Researcher: The target is a bacterial RES domain-containing protein, with this sequence: MMRVARIDLCVKSLEKSFAKIQPVSLDTVCYGIVSEKHDSLNSNGSLLVSGRYNNRQFLVLYFSESKEVCFAEKERKTTIKTKSIYKIAKIKAKLKKVLDLTNSDNLKKLSVKKEELISEDWSIPQHIATLAFQKGDEAILVPSATRKGNNLVIFPENYSKGSIVDKTLEETL

The starting design is a 75-residue minibinder: MILDFIDEIIDFLENNPDDTEERFRYRDDNGMLFFMINDGRFFVAEMYEDISGASFYSTKEKTIEFLKKLKEALS

Co-folded model of the target and the binder:
Amino acid sequence: MMRVARIDLCVKSLEKSFAKIQPVSLDTVCYGIVSEKHDSLNSNGSLLVSGRYNNRQFLVLYFSESKEVCFAEKERKTTIKTKSIYKIAKIKAKLKKVLDLTNSDNLKKLSVKKEELISEDWSIPQHIATLAFQKGDEAILVPSATRKGNNLVIFPENYSKGSIVDKTLEETL
Amino acid sequence: MILDFIDEIIDFLENNPDDTEERFRYRDDNGMLFFMINDGRFFVAEMYEDISGASFYSTKEKTIEFLKKLKEALS
Repeated sequence: MMRVARIDLCVKSLEKSFAKIQPVSLDTVCYGIVSEKHDSLNSNGSLLVSGRYNNRQFLVLYFSESKEVCFAEKERKTTIKTKSIYKIAKIKAKLKKVLDLTNSDNLKKLSVKKEELISEDWSIPQHIATLAFQKGDEAILVPSATRKGNNLVIFPENYSKGSIVDKTLEETL
Repeated sequence: MILDFIDEIIDFLENNPDDTEERFRYRDDNGMLFFMINDGRFFVAEMYEDISGASFYSTKEKTIEFLKKLKEALS
């Protein structure tokens, strides 16, 4: 309890800054890759228990803006190359409340640098995702740590009425 | 516990109109399961043990079919 004051001040400052950023609607196509081991259960993305934008508090779906980013994300995360057959899903995403964290003006308002979002230290991205989730945003749009484009990180528990996240195509690779 | 929760969702779907808005959330030490009806569409997201996935279904019948498969996989 005694060592909470400075962390609390940082958190409160970021919370106030979040109120200054307006979410936007998004109607886009994005991509997810899954191994064949999970395809029979219709998996359409990464549901990490803990990751860059989630620390076991809420569900997240990770999608990439393009097939290239999607593959680069898979290669970056894989420590053992396997011959597993993978499927790539093309996703139609239509969301009403998306926080755009690829926008430099928004990052400036948060006093957050792009490099902090793609750093190996996940404390800042996890905190930002938690605030966005608590504010009721359906997703955040973020730079990919691969530096090859952007990812869409969706919070399914916050879906608005009429929001769409549909798999429109699935290909075996 | 998760198997009972899946049965509860199936029972709910079998006994309620398709346009009923509802959200069910389950969590334990092994993971999470989330179910929702939103705008006449059925959403299931699971992250439990080594099983993960998320999808919308256009009908309750397809949703129940998936939930039964999930129950088998977790049994």

Where does it sit on the target?

Modeller: On a site made mostly of loops, spanning parts of target Asp39 to Leu48, Arg56 to Leu61, and Pro156 to Asp166. All structures and outcomes here are computed predictions, not laboratory measurements.

Researcher: Each variant is compared with the parent sequence, the best design so far. Binder Met32, on strand 2, rests against target Phe58 and Leu59. Does Met32 to Leu improve or worsen predicted binding?

Modeller: Neither; it looks neutral, so the parent sequence stays. Leucine keeps target Leu59 and loses Phe58, while nearby packing adjusts. Either hydrophobic side chain seems adequate.

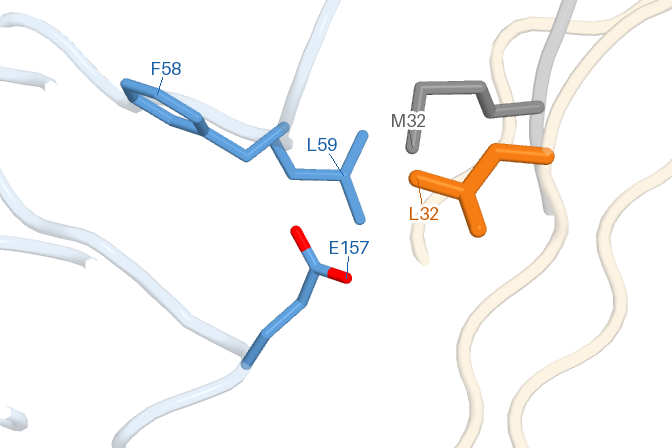
Binder Met32 to Leu, with the old side chain gray, the new one orange, and target Phe58, Leu59 and Glu157 blue. The close-ups each come from a single predicted structure, whose polar contacts are dashed; only those that persist from model to model count as bonds in the text.

Researcher: Binder Met47, on strand 3, lies against target Leu47 and Leu59. Is Met47 to Ser positive, negative or null for predicted affinity?

Modeller: Positive, most likely, and the swap is carried forward. Serine hydrogen-bonds to the backbone of target Leu48. A small side chain may fit beside this loop more easily than a long one.

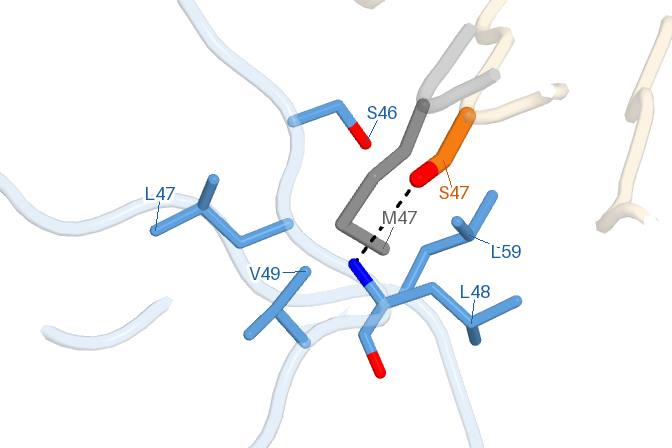
Binder Met47 to Ser beside target Ser46, Leu47, Leu48 and Leu59.

Researcher: Take Glu46 to Tyr with Phe56 to Trp. Binder Glu46 has no stable contact, while Phe56, on strand 4, meets target Tyr159 and Val165. Is this variant predicted to bind less or more avidly?

Modeller: More avidly, and both swaps join the parent sequence. Tryptophan stays against target Tyr159 and hydrogen-bonds to the Val165 backbone, while binder Tyr46 only grazes target Leu47. The indole NH, a donor phenylalanine lacks, may help, but neither swap is tested alone.

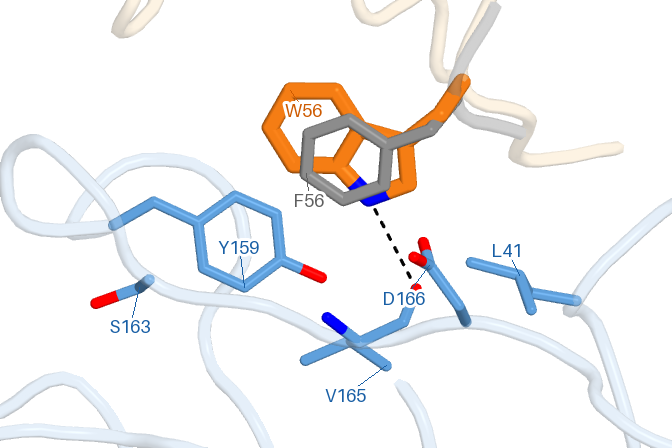
Binder Phe56 to Trp among target Leu41, Tyr159, Val165 and Asp166.

Researcher: Next are Glu21 to Arg, Phe34 to Tyr, Arg41 to Tyr and Ala45 to Glu. Binder Phe34 leans on target Glu157, and Arg41 forms a salt bridge with target Asp166. Binder Glu21 brushes target Lys161, and Ala45 brushes target Leu47 and Leu59. Is the prediction better, worse or a tie?

Modeller: Worse by far, with no reliable placement of the binder. Losing the salt bridge or putting a charge beside leucines could be responsible, but the swaps cannot be separated.

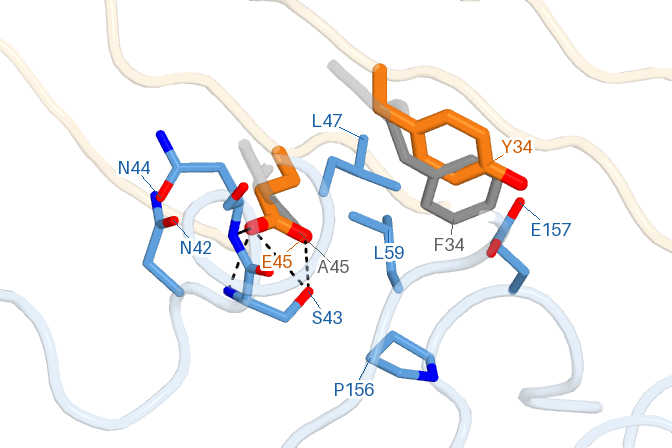
Binder Ala45 to Glu and Phe34 to Tyr, with target Leu47, Leu59, Pro156 and Glu157.

Researcher: Binder Met32 now touches target Leu48, Leu59 and Glu157, the last shared with binder Phe34. How does Met32 to Lys with Phe34 to Gln compare with the parent sequence in predicted affinity?

Modeller: It falls far short, and no trustworthy complex emerges. Two polar side chains probably make a poor cover for this largely hydrophobic patch.

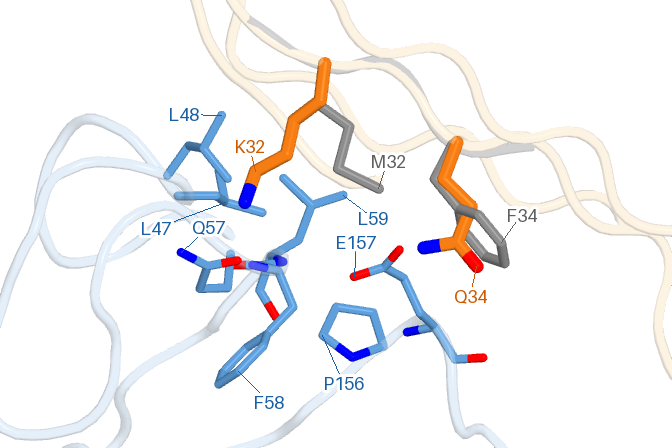
Binder Met32 to Lys and Phe34 to Gln, overlaid on the parent's pose near target Leu48, Leu59 and Glu157.

Researcher: Binder Ala54, on strand 4, makes backbone hydrogen bonds with target Ser40 and Leu41 and touches Leu61. Binder Tyr57 has no lasting contact. Is Ala54 to Gly with Tyr57 to Leu beneficial, detrimental or neutral?

Modeller: Strongly detrimental in the prediction. The binder shifts, its Gly54 pairing with the backbone of target Asn44, and its Leu57 finds no steady partner. Glycine may loosen the strand, though losing the tyrosine could also affect the fold.

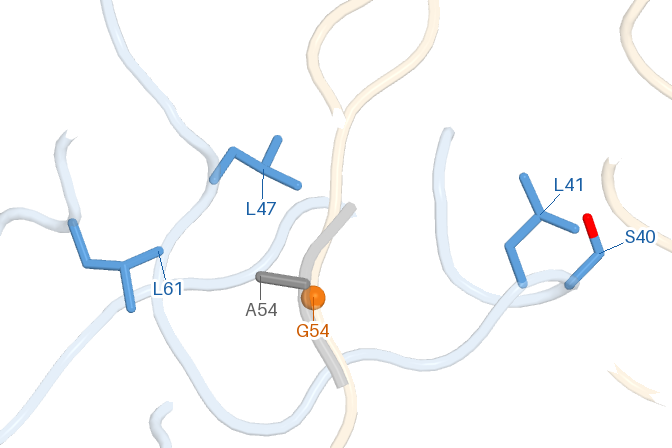
Binder Ala54 to Gly beside target Ser40, Leu41 and Leu61.

Researcher: Binder Asn38, on strand 2, hydrogen-bonds to the target backbone at Ser160 and Gly162 and touches Lys161. Does Asn38 to Gln improve or worsen modelled binding?

Modeller: Neither, so asparagine stays. Glutamine bonds to the backbone of target Tyr159 and Ser160 and still touches Lys161. This loop apparently offers partners for either amide.

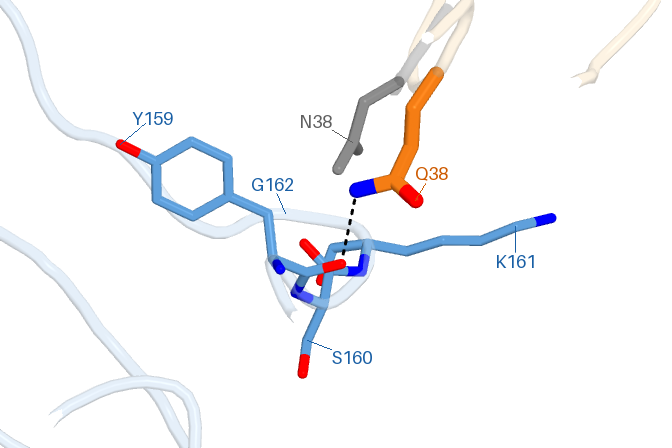
Binder Asn38 to Gln along target Tyr159, Ser160, Lys161 and Gly162.

Researcher: Consider Arg25 to Tyr, Arg27 to Leu, Asn38 to Ala and Ala54 to Leu. On binder strand 1, Arg25 pairs with target Glu157 and bonds to the Gln57 backbone, while Arg27 bonds to the target Arg56 backbone. The other two have the contacts just described. Positive, negative or null for predicted affinity?

Modeller: Most likely very negative, and the binder has no dependable position. Three hydrogen-bonding side chains vanish and a small one grows, any of which might matter.

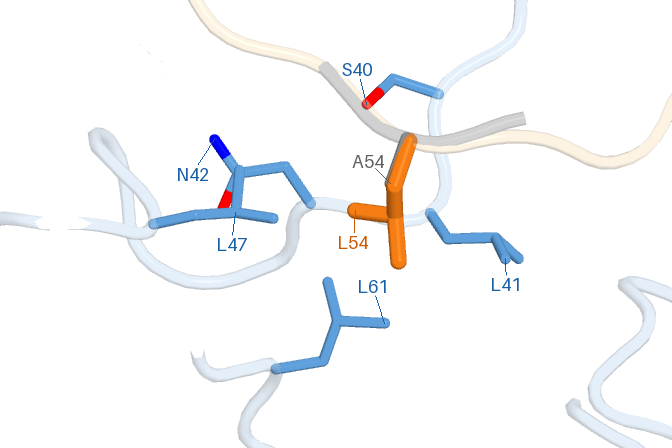
Binder Ala54 to Leu, overlaid on the parent's pose near target Ser40, Leu41 and Leu61.

Researcher: Now Asp29 to Glu, Met32 to Leu, Asn38 to Gln and Ile51 to Val. Binder Asp29 and Ile51 lack steady contacts, Met32 covers target Leu48, Leu59 and Glu157, and Asn38 holds the target's Ser160 loop. Is binding expected to be less or more avid?

Modeller: More avid, and all four are carried forward. Binder Leu32 covers target Leu48 and Leu59, and Gln38 bonds to the target backbone at Tyr159 and Ser160. Each looks neutral alone in an earlier parent, and the other two still lack steady partners, so the contacts do not explain the gain.

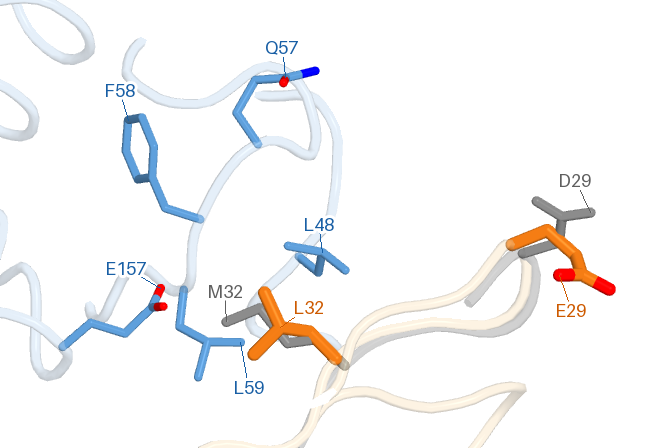
Binder Met32 to Leu and Asp29 to Glu, with target Leu48, Gln57, Phe58 and Leu59.

Researcher: Take Glu21 to Thr, Arg23 to Ile, Arg27 to Gln and Asp39 to Met. Binder Glu21 now pairs with target Lys161, and binder Asp39 touches that lysine and bonds to the Gly162 backbone. The arginines also bond to target backbone, Arg23 at Glu157 and Tyr159, Arg27 at Arg56 and Gln57. Better, worse or tie?

Modeller: Predicted to be far worse, with no convincing docked arrangement. The combined loss of polar links to two target loops is a plausible cause.

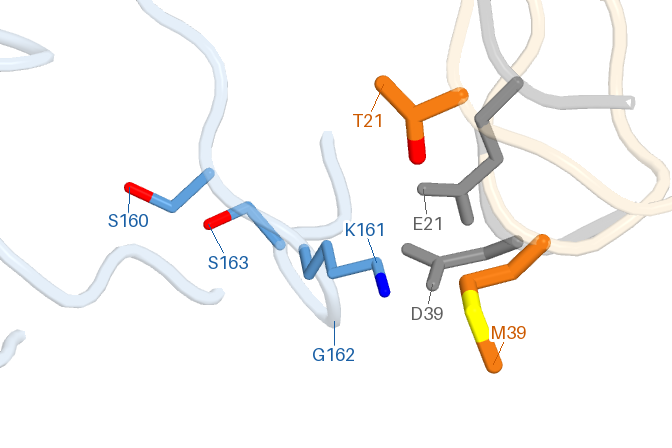
Binder Asp39 to Met and Glu21 to Thr, overlaid on the parent's pose near target Ser160, Lys161 and Gly162.

Researcher: Binder Arg25 and Arg41 form salt bridges with target Glu157 and Asp166, respectively. How does Arg25 to Val with Arg41 to Ala compare with the parent sequence in computed affinity?

Modeller: It falls far below, and the binder cannot be placed with confidence. Both acidic residues lose their partners, suggesting that at least one arginine is important.

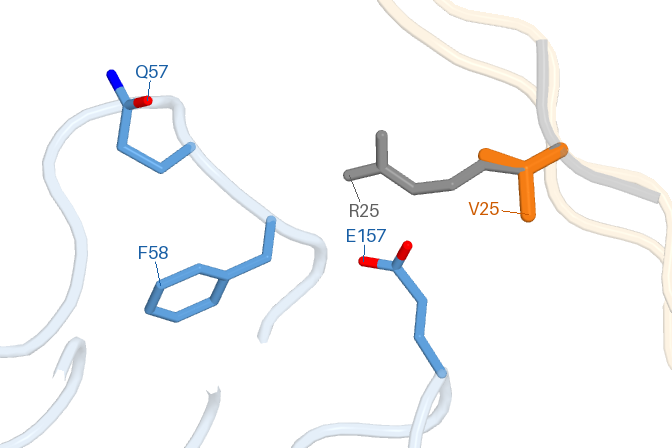
Binder Arg25 to Val, overlaid on the parent's pose near target Gln57, Phe58 and Glu157.

Researcher: Binder Ser47 hydrogen-bonds to target Ser46 and the Leu48 backbone, and nestles against Leu47 and Leu48. Is Ser47 to Gly predicted to be beneficial, detrimental or neutral?

Modeller: Neutral, so serine stays. Glycine only skims target Ser46, Leu48 and Leu59, which suggests that smallness matters more here than serine's hydrogen bonds.

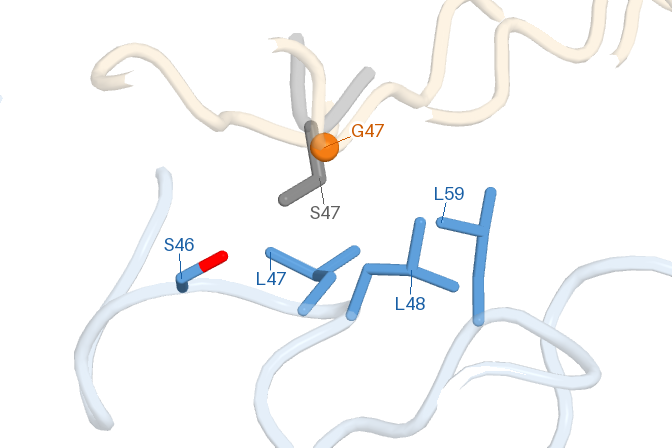
Binder Ser47 to Gly beside target Ser46, Leu47, Leu48 and Leu59.

Researcher: Binder Ser47 holds that same loop, and Ser55 bonds to the backbone of target Asp39. Does Ser47 to Asp with Ser55 to Glu improve or worsen predicted binding?

Modeller: It worsens it greatly. The binder moves, its Asp47 forming a salt bridge with target Arg56 and its Glu55 just reaching target Asn44. The acids may fit poorly where the serines sit, and the new salt bridge apparently cannot compensate.

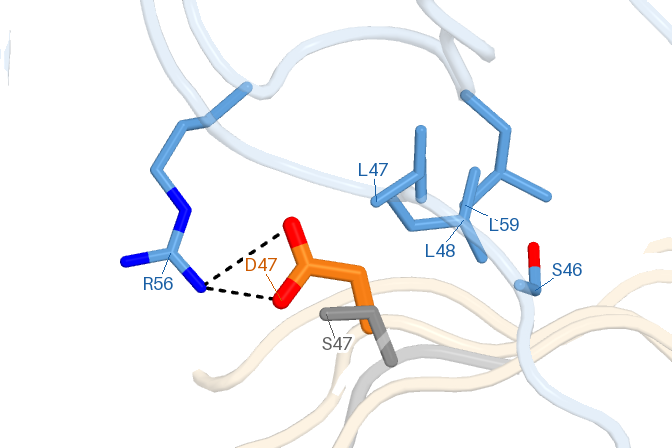
Binder Ser47 to Asp with target Ser46, Leu48 and Arg56.

Researcher: Next is Ser47 to Val, at that loop again, with Ala54 to Tyr, where the binder backbone pairs with target Leu41. Positive, negative or null for expected affinity?

Modeller: Negative, most likely. Valine meets target Leu47, Leu48, Val49 and Leu59, and tyrosine meets target Asn44, Leu47 and Leu61. However, the hydrogen bonds from binder positions 47, 54 and 56 disappear. The added bulk may prevent close seating.

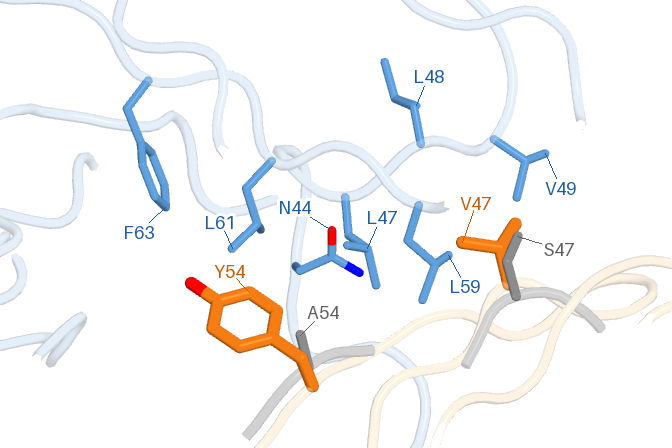
Binder Ala54 to Tyr and Ser47 to Val among target Asn44, Leu47, Leu48, Leu59 and Leu61.

Researcher: Consider Leu32 to Ile, Met36 to Leu, Gln38 to Asn and Trp56 to Tyr. Binder Leu32 covers target Leu48 and Leu59. The other three all contact target Tyr159, and the tryptophan also bonds to target Val165. Is this variant predicted to bind less or more avidly?

Modeller: Much less avidly. Binder Ile32 gains contacts, Leu36 keeps target Tyr159, and Asn38 resumes its earlier bonds. Binder Tyr56 leaves target Tyr159 and Val165 for Asp166, while binder Arg25 and Asp39 lose bonds to the target backbone. Those losses may contribute, but no single swap can be blamed.

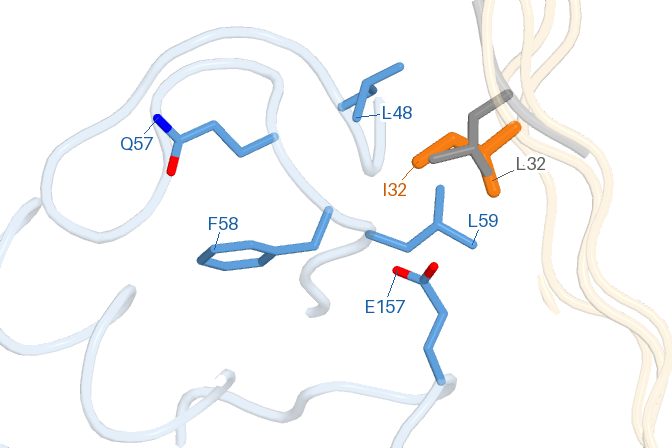
Binder Leu32 to Ile with target Leu48, Phe58, Leu59 and Glu157.

Researcher: Which design comes out best overall?

Modeller: The one carrying Asp29 to Glu, Met32 to Leu, Asn38 to Gln, Glu46 to Tyr, Met47 to Ser, Ile51 to Val and Phe56 to Trp. It has a confidently modelled interface and is predicted to bind far better than the start: MILDFIDEIIDFLENNPDDTEERFRYRDENGLLFFMIQDGRFFVAYSYEDVSGASWYSTKEKTIEFLKKLKEALS

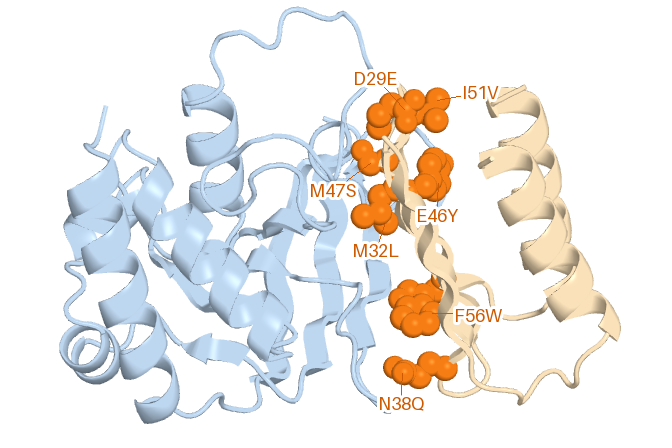
The final complex, with the target pale blue, the binder pale orange, and side chains that differ from the start as orange spheres.

Researcher: What does this target want from a binder?

Modeller: The predictions favor a sheet that combines hydrophobic packing with polar links to the target's loops. Binder position 32 suits leucine or methionine against target Leu48 and Leu59. Binder Phe34, Met36, Phe43 and Trp56 cover target Pro156, Glu157 and Tyr159, with the tryptophan also bonding to the Val165 backbone.

They favor keeping binder Arg23, Arg25, Arg27 and Arg41 for the target's backbone and acidic side chains, and binder Glu21 and Asp39 beside target Lys161, though that evidence comes from grouped swaps. Binder position 38 accepts either amide, position 47 does best with serine or glycine, and Ala54 and Ser55 are best retained.

They disfavor stripping the arginines, putting charges against the target's leucines, and adding bulk at binder positions 47 and 54, even when it creates more contacts.